A proline, the first of two in a row, sits in a loop beside a strand of the Tat pathway signal protein from Brevundimonas. That loop and strand form much of the site for our nanobody. Every structure and binding effect described here is predicted by computer, and none is measured in a laboratory.

The target: MTGGSGGGGGGARQTYIQIGTSTANFSRAGGRRGVLTVETGLDVADTDLHARALQSAPRLRAAYNTVITRVAAGLRGDSPPDVERLARELQAATDQALGRAGARFLLGTVMAF

The starting nanobody: QVQLVESGGGLVQAGGSLRLSCAASGSISTVLEMGWYRQAPGKQRELVATINSDGSTKYADSVKGRFTISRDNAKNTVYLQMNSLKPEDTAVYYCRHYLRYRGGWALYWGQGTQVTVSS

Residues are numbered sequentially along each chain, without an antibody numbering scheme. Each variant is made from the best design so far and compared with it, and its mutations are carried forward only if it ranks better.

## Position 108

The binder's Tyr108, in CDR3, rests against target Thr109. What does Tyr108Glu do?

The variant ranks worse. Glutamate keeps the contact and adds a hydrogen bond to Thr109, while binder Tyr37 meets target Glu84. Perhaps that bond does not repay the cost of drawing a charge partly out of water.

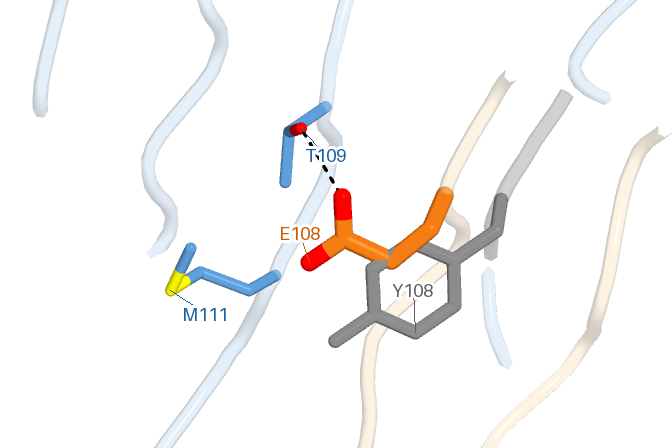
Tyr108Glu beside target Thr109 and Met111, with the old side chain gray, the new one orange and target residues blue. Dashes in these pictures mark polar contacts in a single prediction; the discussion ignores those that don't recur across predictions.

## Position 105

In CDR3, Trp105 touches target Leu36, Ser79 to Pro81 and Val110 to Ala112, and its backbone hydrogen-bonds to that of Ala112. How does Trp105Leu fare?

It is predicted to be severely damaging, and the nanobody can no longer be placed reliably. Leucine is presumably too small to span loop and strand as the indole ring does.

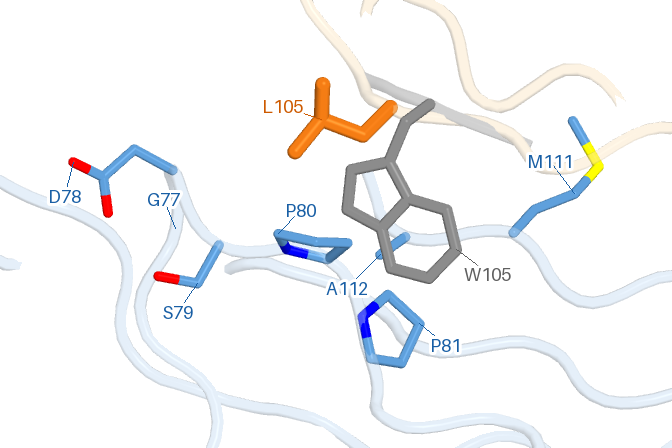
Trp105Leu with target Gly77 to Pro81, Met111 and Ala112.

## Position 98

Tyr98 of CDR3 leans on target Pro80. What follows from Tyr98Gly?

The variant is expected to be a weaker binder. Glycine makes no lasting target contact, though binder Tyr37 reaches target Glu84. Uncovering the nonpolar proline ring is a likely cost.

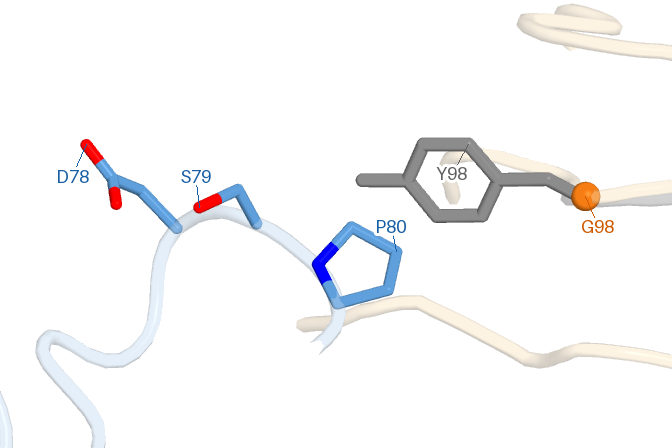
Tyr98Gly near target Asp78, Ser79 and Pro80.

## Positions 103 and 104

The CDR3 residues Gly103 and Gly104 graze target Ala112 and Phe113, and Gly103 also brushes target Arg28. What happens with Gly103Leu and Gly104Ala together?

By the model, binding becomes far less likely, and no dependable arrangement emerges. The loop may need backbone shapes that come easily to glycine, but neither mutation can be singled out.

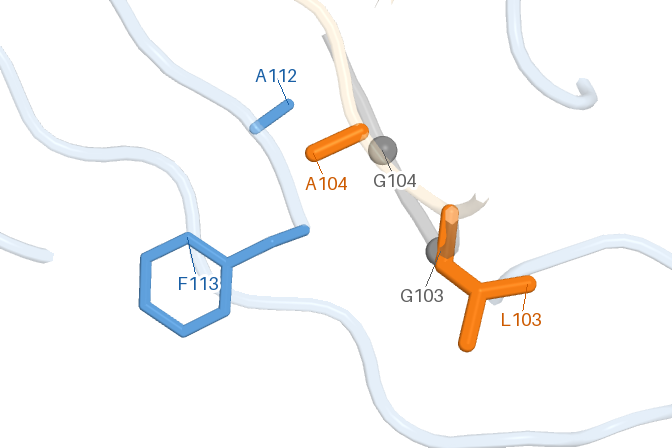
Gly103Leu and Gly104Ala near target Ala112 and Phe113.

## Positions 30 and 31

Thr30 and Val31, in CDR1, have no consistent contact with the target. What would you expect of Thr30Ile with Val31Ile?

The pair is predicted to be tolerated, ranking about the same, and is not kept. Neither isoleucine engages the target, which may explain why. Binder Trp109 loses its hydrogen bond to the backbone of target Gly108 at no evident cost.

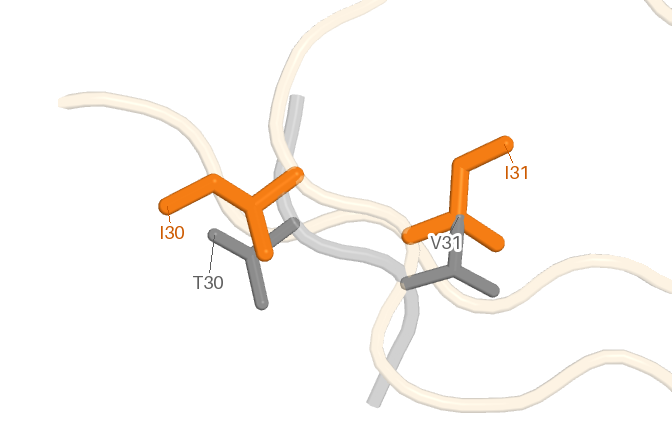
Thr30Ile and Val31Ile, with no target residue close enough to draw.

## Positions 100 and 102

In CDR3, Arg100 has no regular target partner and Arg102 only skims target Phe113. Where do Arg100Ile and Arg102Leu take us?

Together they are computed to be unfavorable. The new residues touch the target as little as the old ones, so the contacts offer no explanation.

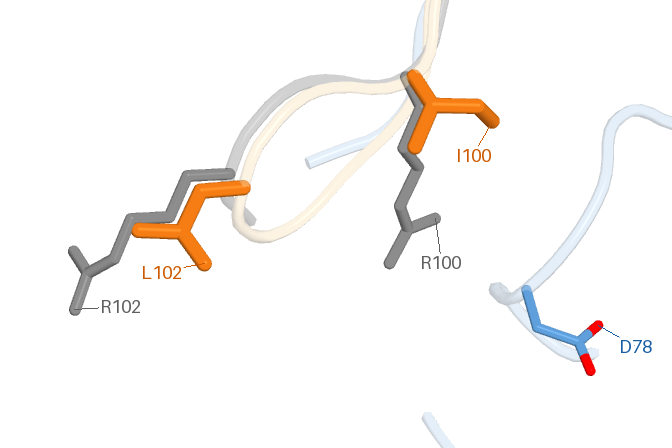
Arg100Ile and Arg102Leu with target Asp78.

## Positions 105 and 108

Binder Trp105 bridges the target's proline loop and strand, while binder Tyr108 meets target Thr109. What comes of Trp105Lys with Tyr108Val?

This variant ranks far worse. Lysine keeps the backbone bond to target Ala112, forms a salt bridge with target Asp78 and hydrogen-bonds to the backbone of target Gly77. Valine lets go of Thr109. The polar links probably cannot replace the broad ring surface, although both mutations may contribute.

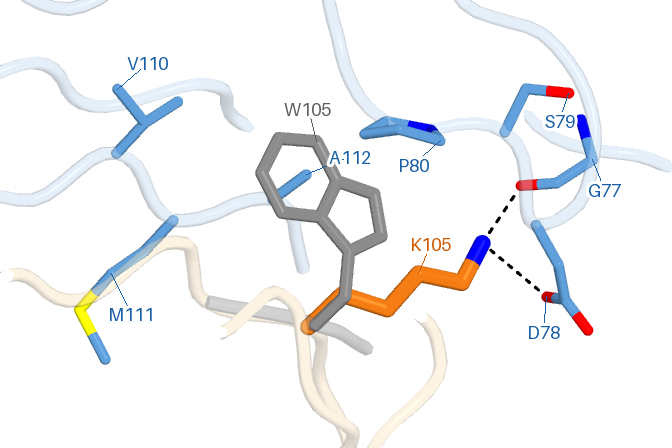
Trp105Lys with target Gly77 to Pro80 and Val110 to Ala112.

## Positions 101 and 107

Within CDR3, Tyr101 touches target Phe113, and Leu107 sits against target Val83 and Val110, pairing backbones with the latter. How do Tyr101Leu and Leu107Tyr compare?

We get a variant expected to bind more weakly. Both positions keep their partners, leaving the cause unclear. Tyrosine may fit less neatly against the valines.

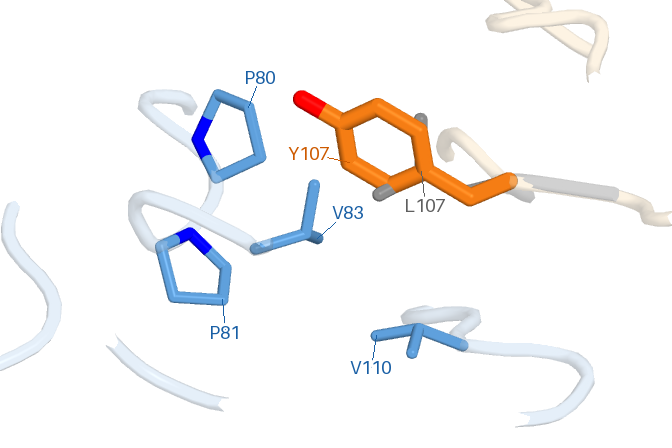
Leu107Tyr with target Pro80, Pro81, Val83 and Val110.

## Positions 30 and 32

Neither Thr30 nor Leu32 of CDR1 holds a contact with the target. What do Thr30Phe and Leu32Tyr bring?

The pair is predicted to be advantageous and joins the best design so far. Neither ring settles on the target, but the nanobody shifts. Binder Gln39 now hydrogen-bonds to target Asp43, and binder Tyr98 to the backbone of target Pro81. Meanwhile, binder Trp105 loses some packing and binder Glu33 approaches the like-charged target Glu84. The benefit seems indirect and cannot be assigned to either mutation.

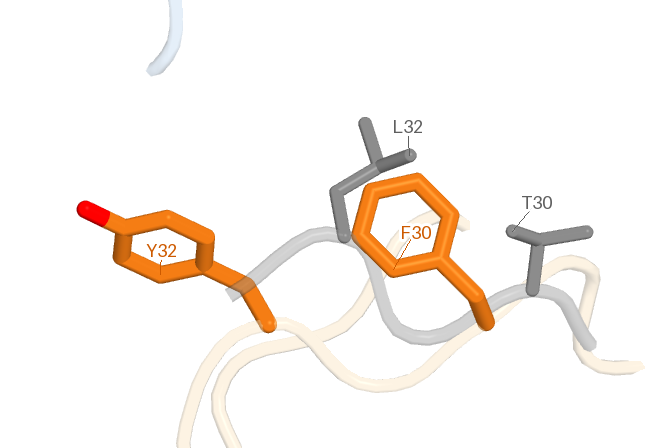
Thr30Phe and Leu32Tyr, with no target residue near enough to show.

## Positions 98 and 108

Binder Tyr98 now touches target Pro80 and Val83 besides bonding to Pro81, and binder Tyr108 still meets target Thr109. What about Tyr98Leu with Tyr108Val?

The variant ranks better, and both mutations are carried forward. Leucine keeps the packing without the hydrogen bond, and valine leaves Thr109. Binder Tyr32 arrives on Pro80, and binder Trp105 regains target Leu36 and Val110. Nonpolar fit around the proline may matter more than the lost contacts.

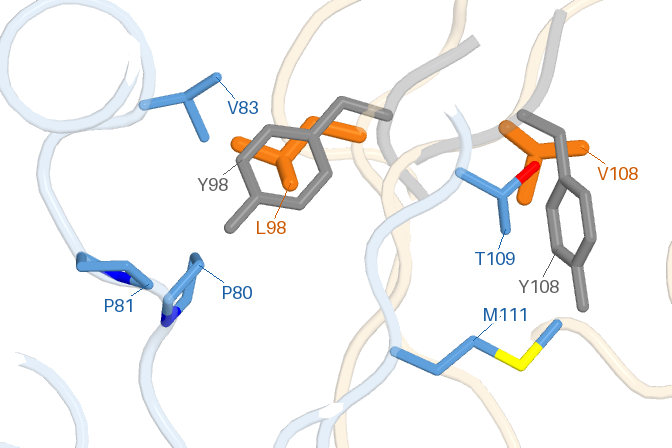
Tyr98Leu and Tyr108Val with target Pro80, Pro81, Val83 and Thr109.

## Positions 104 and 107

Binder Gly104 grazes target Ala112 and Phe113, while binder Leu107 nestles among the target's Val83, Val110 and its own Leu107. What is the effect of Gly104Ser with Leu107Met?

It is computed to be unfavorable. Methionine keeps leucine's partners and serine presses on Phe113, but binder Tyr101 loses that ring and binder Gly103 loses a backbone hydrogen bond to target Arg28. Serine may disturb the loop, despite new hydrogen bonds elsewhere.

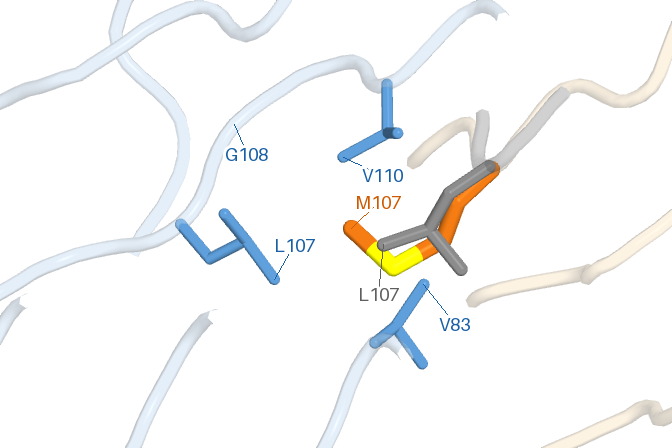
Leu107Met among target Val83, Leu107, Gly108 and Val110.

## Position 101

Binder Tyr101 lies against target Phe113. How does Tyr101Gln turn out?

The variant is more likely to bind, by the model, and becomes the best design so far. Glutamine still touches Phe113. Binder Leu98 reaches target Pro81, and binder Arg100 and Trp105 hydrogen-bond to the backbone of target Gly77, though Trp105 gives up packing with target Leu36, Val110 and Ala112. The slimmer side chain may let CDR3 settle toward the proline loop.

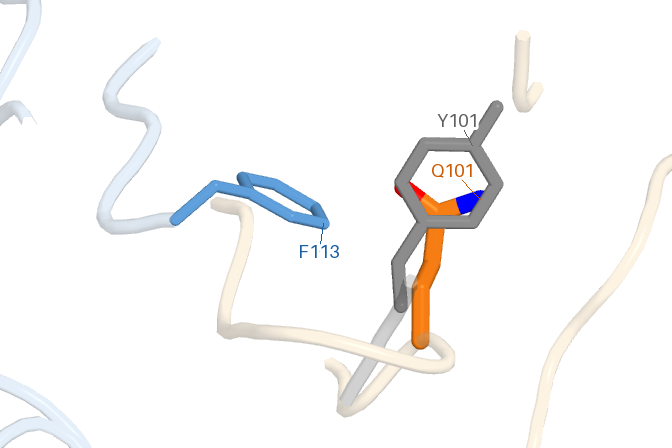
Tyr101Gln beside target Phe113.

## Position 32

In CDR1, Tyr32 rests on target Pro80. What does Tyr32Met change?

The result is expected to be a much weaker binder. Methionine still touches Pro80, but the nanobody moves, losing the bonds to target Gly77 and the contact between binder Leu98 and target Pro81. A rigid aromatic ring may brace the proline in a way a flexible chain cannot.

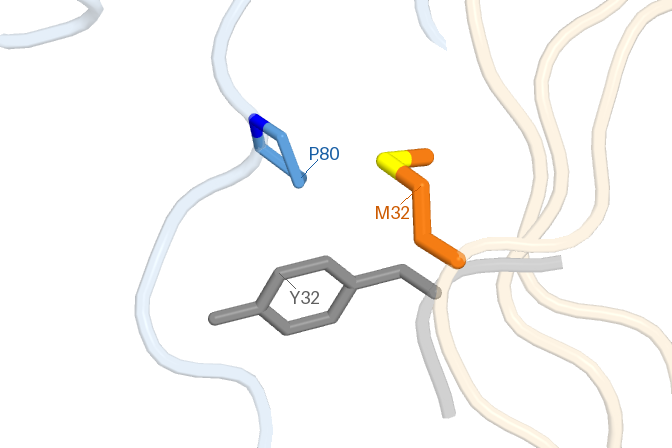
Tyr32Met beside target Pro80.

## Positions 106 and 107

Ala106 of CDR3 lightly touches target Val110, Met111 and Phe113. Its neighbor Leu107 fits against target Val83, Leu107 and Val110. How do Ala106Asn and Leu107Val perform?

They are predicted to be highly damaging, leaving no trustworthy structure to inspect. Valine may be too short for its nonpolar partners, or asparagine may upset the adjacent backbone pairing.

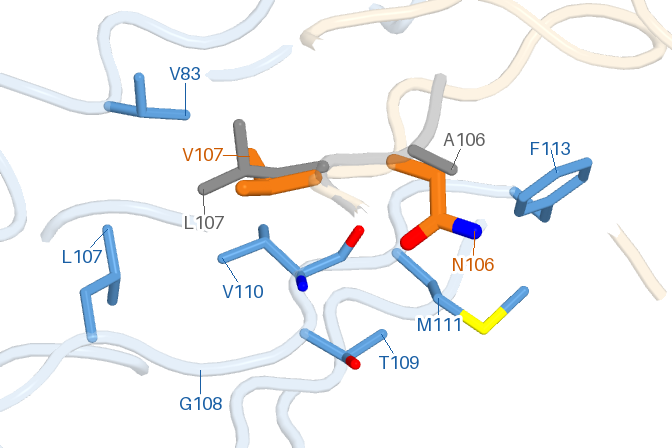
Ala106Asn and Leu107Val laid onto the earlier design's pose, with target Val83, Leu107 to Met111 and Phe113.

## Positions 32 and 104

Binder Tyr32 covers target Pro80, and binder Gly104 skims target Ala112 and Phe113. What do you predict for Tyr32Ala with Gly104Thr?

The variant ranks far worse. Alanine loses the proline, threonine meets Phe113, and the nanobody shifts. Binder Leu98 also leaves Pro80, and the salt bridge from binder Arg96 to target Glu84 breaks. Losing the ring is a plausible cause, though this pair cannot establish it.

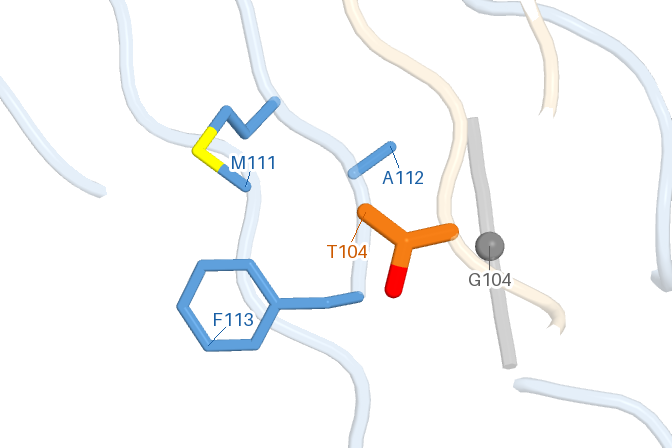
Gly104Thr in the paired variant, with target Met111, Ala112 and Phe113.

## Position 104

Again we start with binder Gly104 just reaching target Ala112 and Phe113. What does Gly104Thr do alone?

It is computed to be unfavorable, though less so than the pair, suggesting that Tyr32Ala adds harm. Threonine contacts Phe113 while binder Gln101 loses it. As with serine, a side chain here seems to displace residue 101.

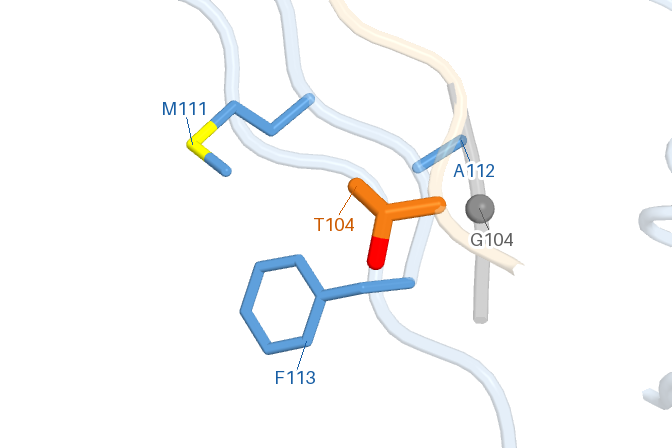
Gly104Thr alone, with target Met111, Ala112 and Phe113.

## Positions 100 and 106

Binder Arg100 hydrogen-bonds to the backbone of target Gly77, and binder Ala106 brushes target Val110, Met111 and Phe113. Where do Arg100Ser and Ala106Gln lead?

By the model, this variant is less likely to bind. Glutamine lies against Met111, while serine has no stable partner. Binder Trp105 regains strand contacts but loses its bonds to target Gly77 and Ser79. A looser hold on the proline loop may outweigh the gains.

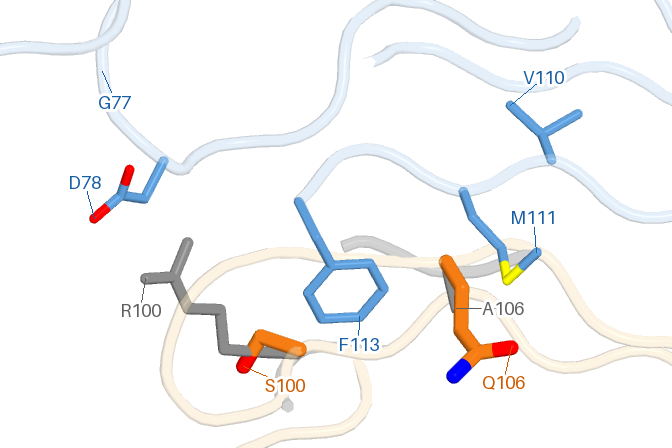
Arg100Ser and Ala106Gln with target Gly77, Asp78, Val110, Met111 and Phe113.

## Positions 32 and 98

Binder Tyr32 and Leu98 share target Pro80, and Leu98 also touches target Pro81. What happens with Tyr32Arg and Leu98Arg?

A much weaker binder is expected. Arg32 hardly reaches Pro80, and Arg98 trades the prolines for a salt bridge with target Glu84, which binder Arg96 loses. The variant apparently gives up nonpolar packing merely to exchange one salt bridge for another.

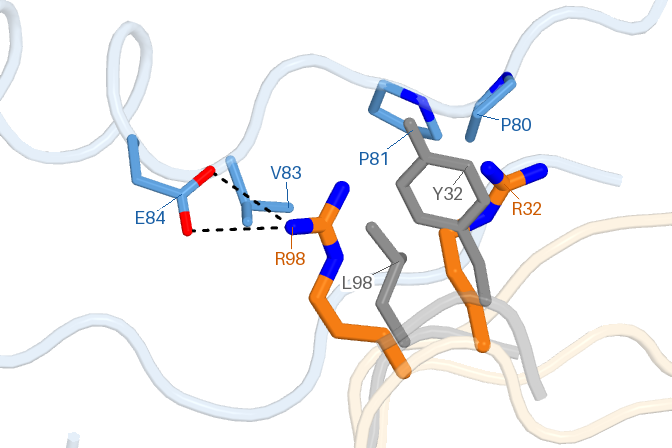
Tyr32Arg and Leu98Arg with target Pro80, Pro81, Val83 and Glu84.

## Position 54

Asp54, in CDR2, makes no sustained target contact. How does Asp54Gly rank?

It ranks about the same and is not kept. Glycine also stays clear of the target, so the position probably lies outside the interface.

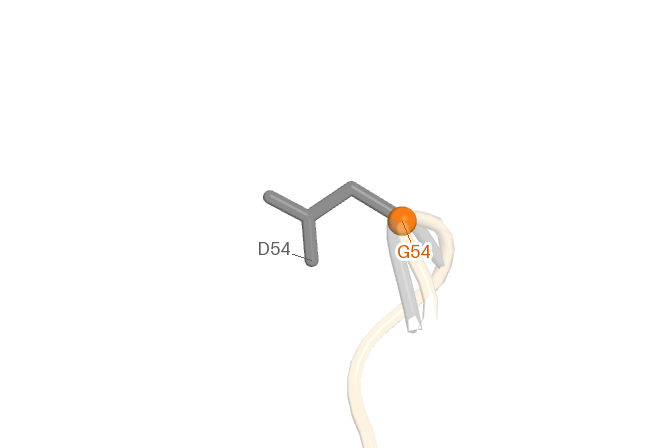
Asp54Gly, with no target residue close enough to draw.

## What the predictions favor

The best design overall carries Thr30Phe, Leu32Tyr, Tyr98Leu, Tyr101Gln and Tyr108Val. It ranks far better than the start, and its interface is predicted with confidence.

Its sequence: QVQLVESGGGLVQAGGSLRLSCAASGSISFVYEMGWYRQAPGKQRELVATINSDGSTKYADSVKGRFTISRDNAKNTVYLQMNSLKPEDTAVYYCRHLLRQRGGWALVWGQGTQVTVSS

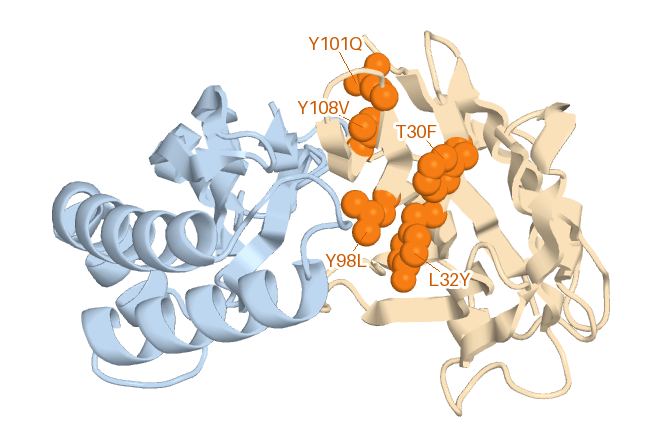
The final complex, with the target pale blue, the binder pale orange and side chains that differ from the start as orange spheres.

The predictions favor aromatic and nonpolar cover for target Pro80 and Pro81, supplied by binder Tyr32, Leu98 and Trp105. Single mutations support the rings at 32 and 105 and a substantial side chain at 98. Binder Arg100 and Trp105 add hydrogen bonds to the backbone of the same loop, and binder Arg96 pairs with target Glu84 nearby.

Along the strand, the favored designs pair the backbones of binder Trp105 and Leu107 with target Ala112 and Val110. Glutamine is preferred to tyrosine at binder position 101, beside target Phe113, and glycine is favored at 104. The binder also keeps Gly103, the small Ala106 and the nonpolar Leu107, though the evidence for these comes only from paired mutations.

The predictions argue against shrinking binder Trp105, crowding the glycines before it, or trading packing on the target's prolines for charged contacts. At this site, a new hydrogen bond or salt bridge is not enough by itself to predict a stronger binder.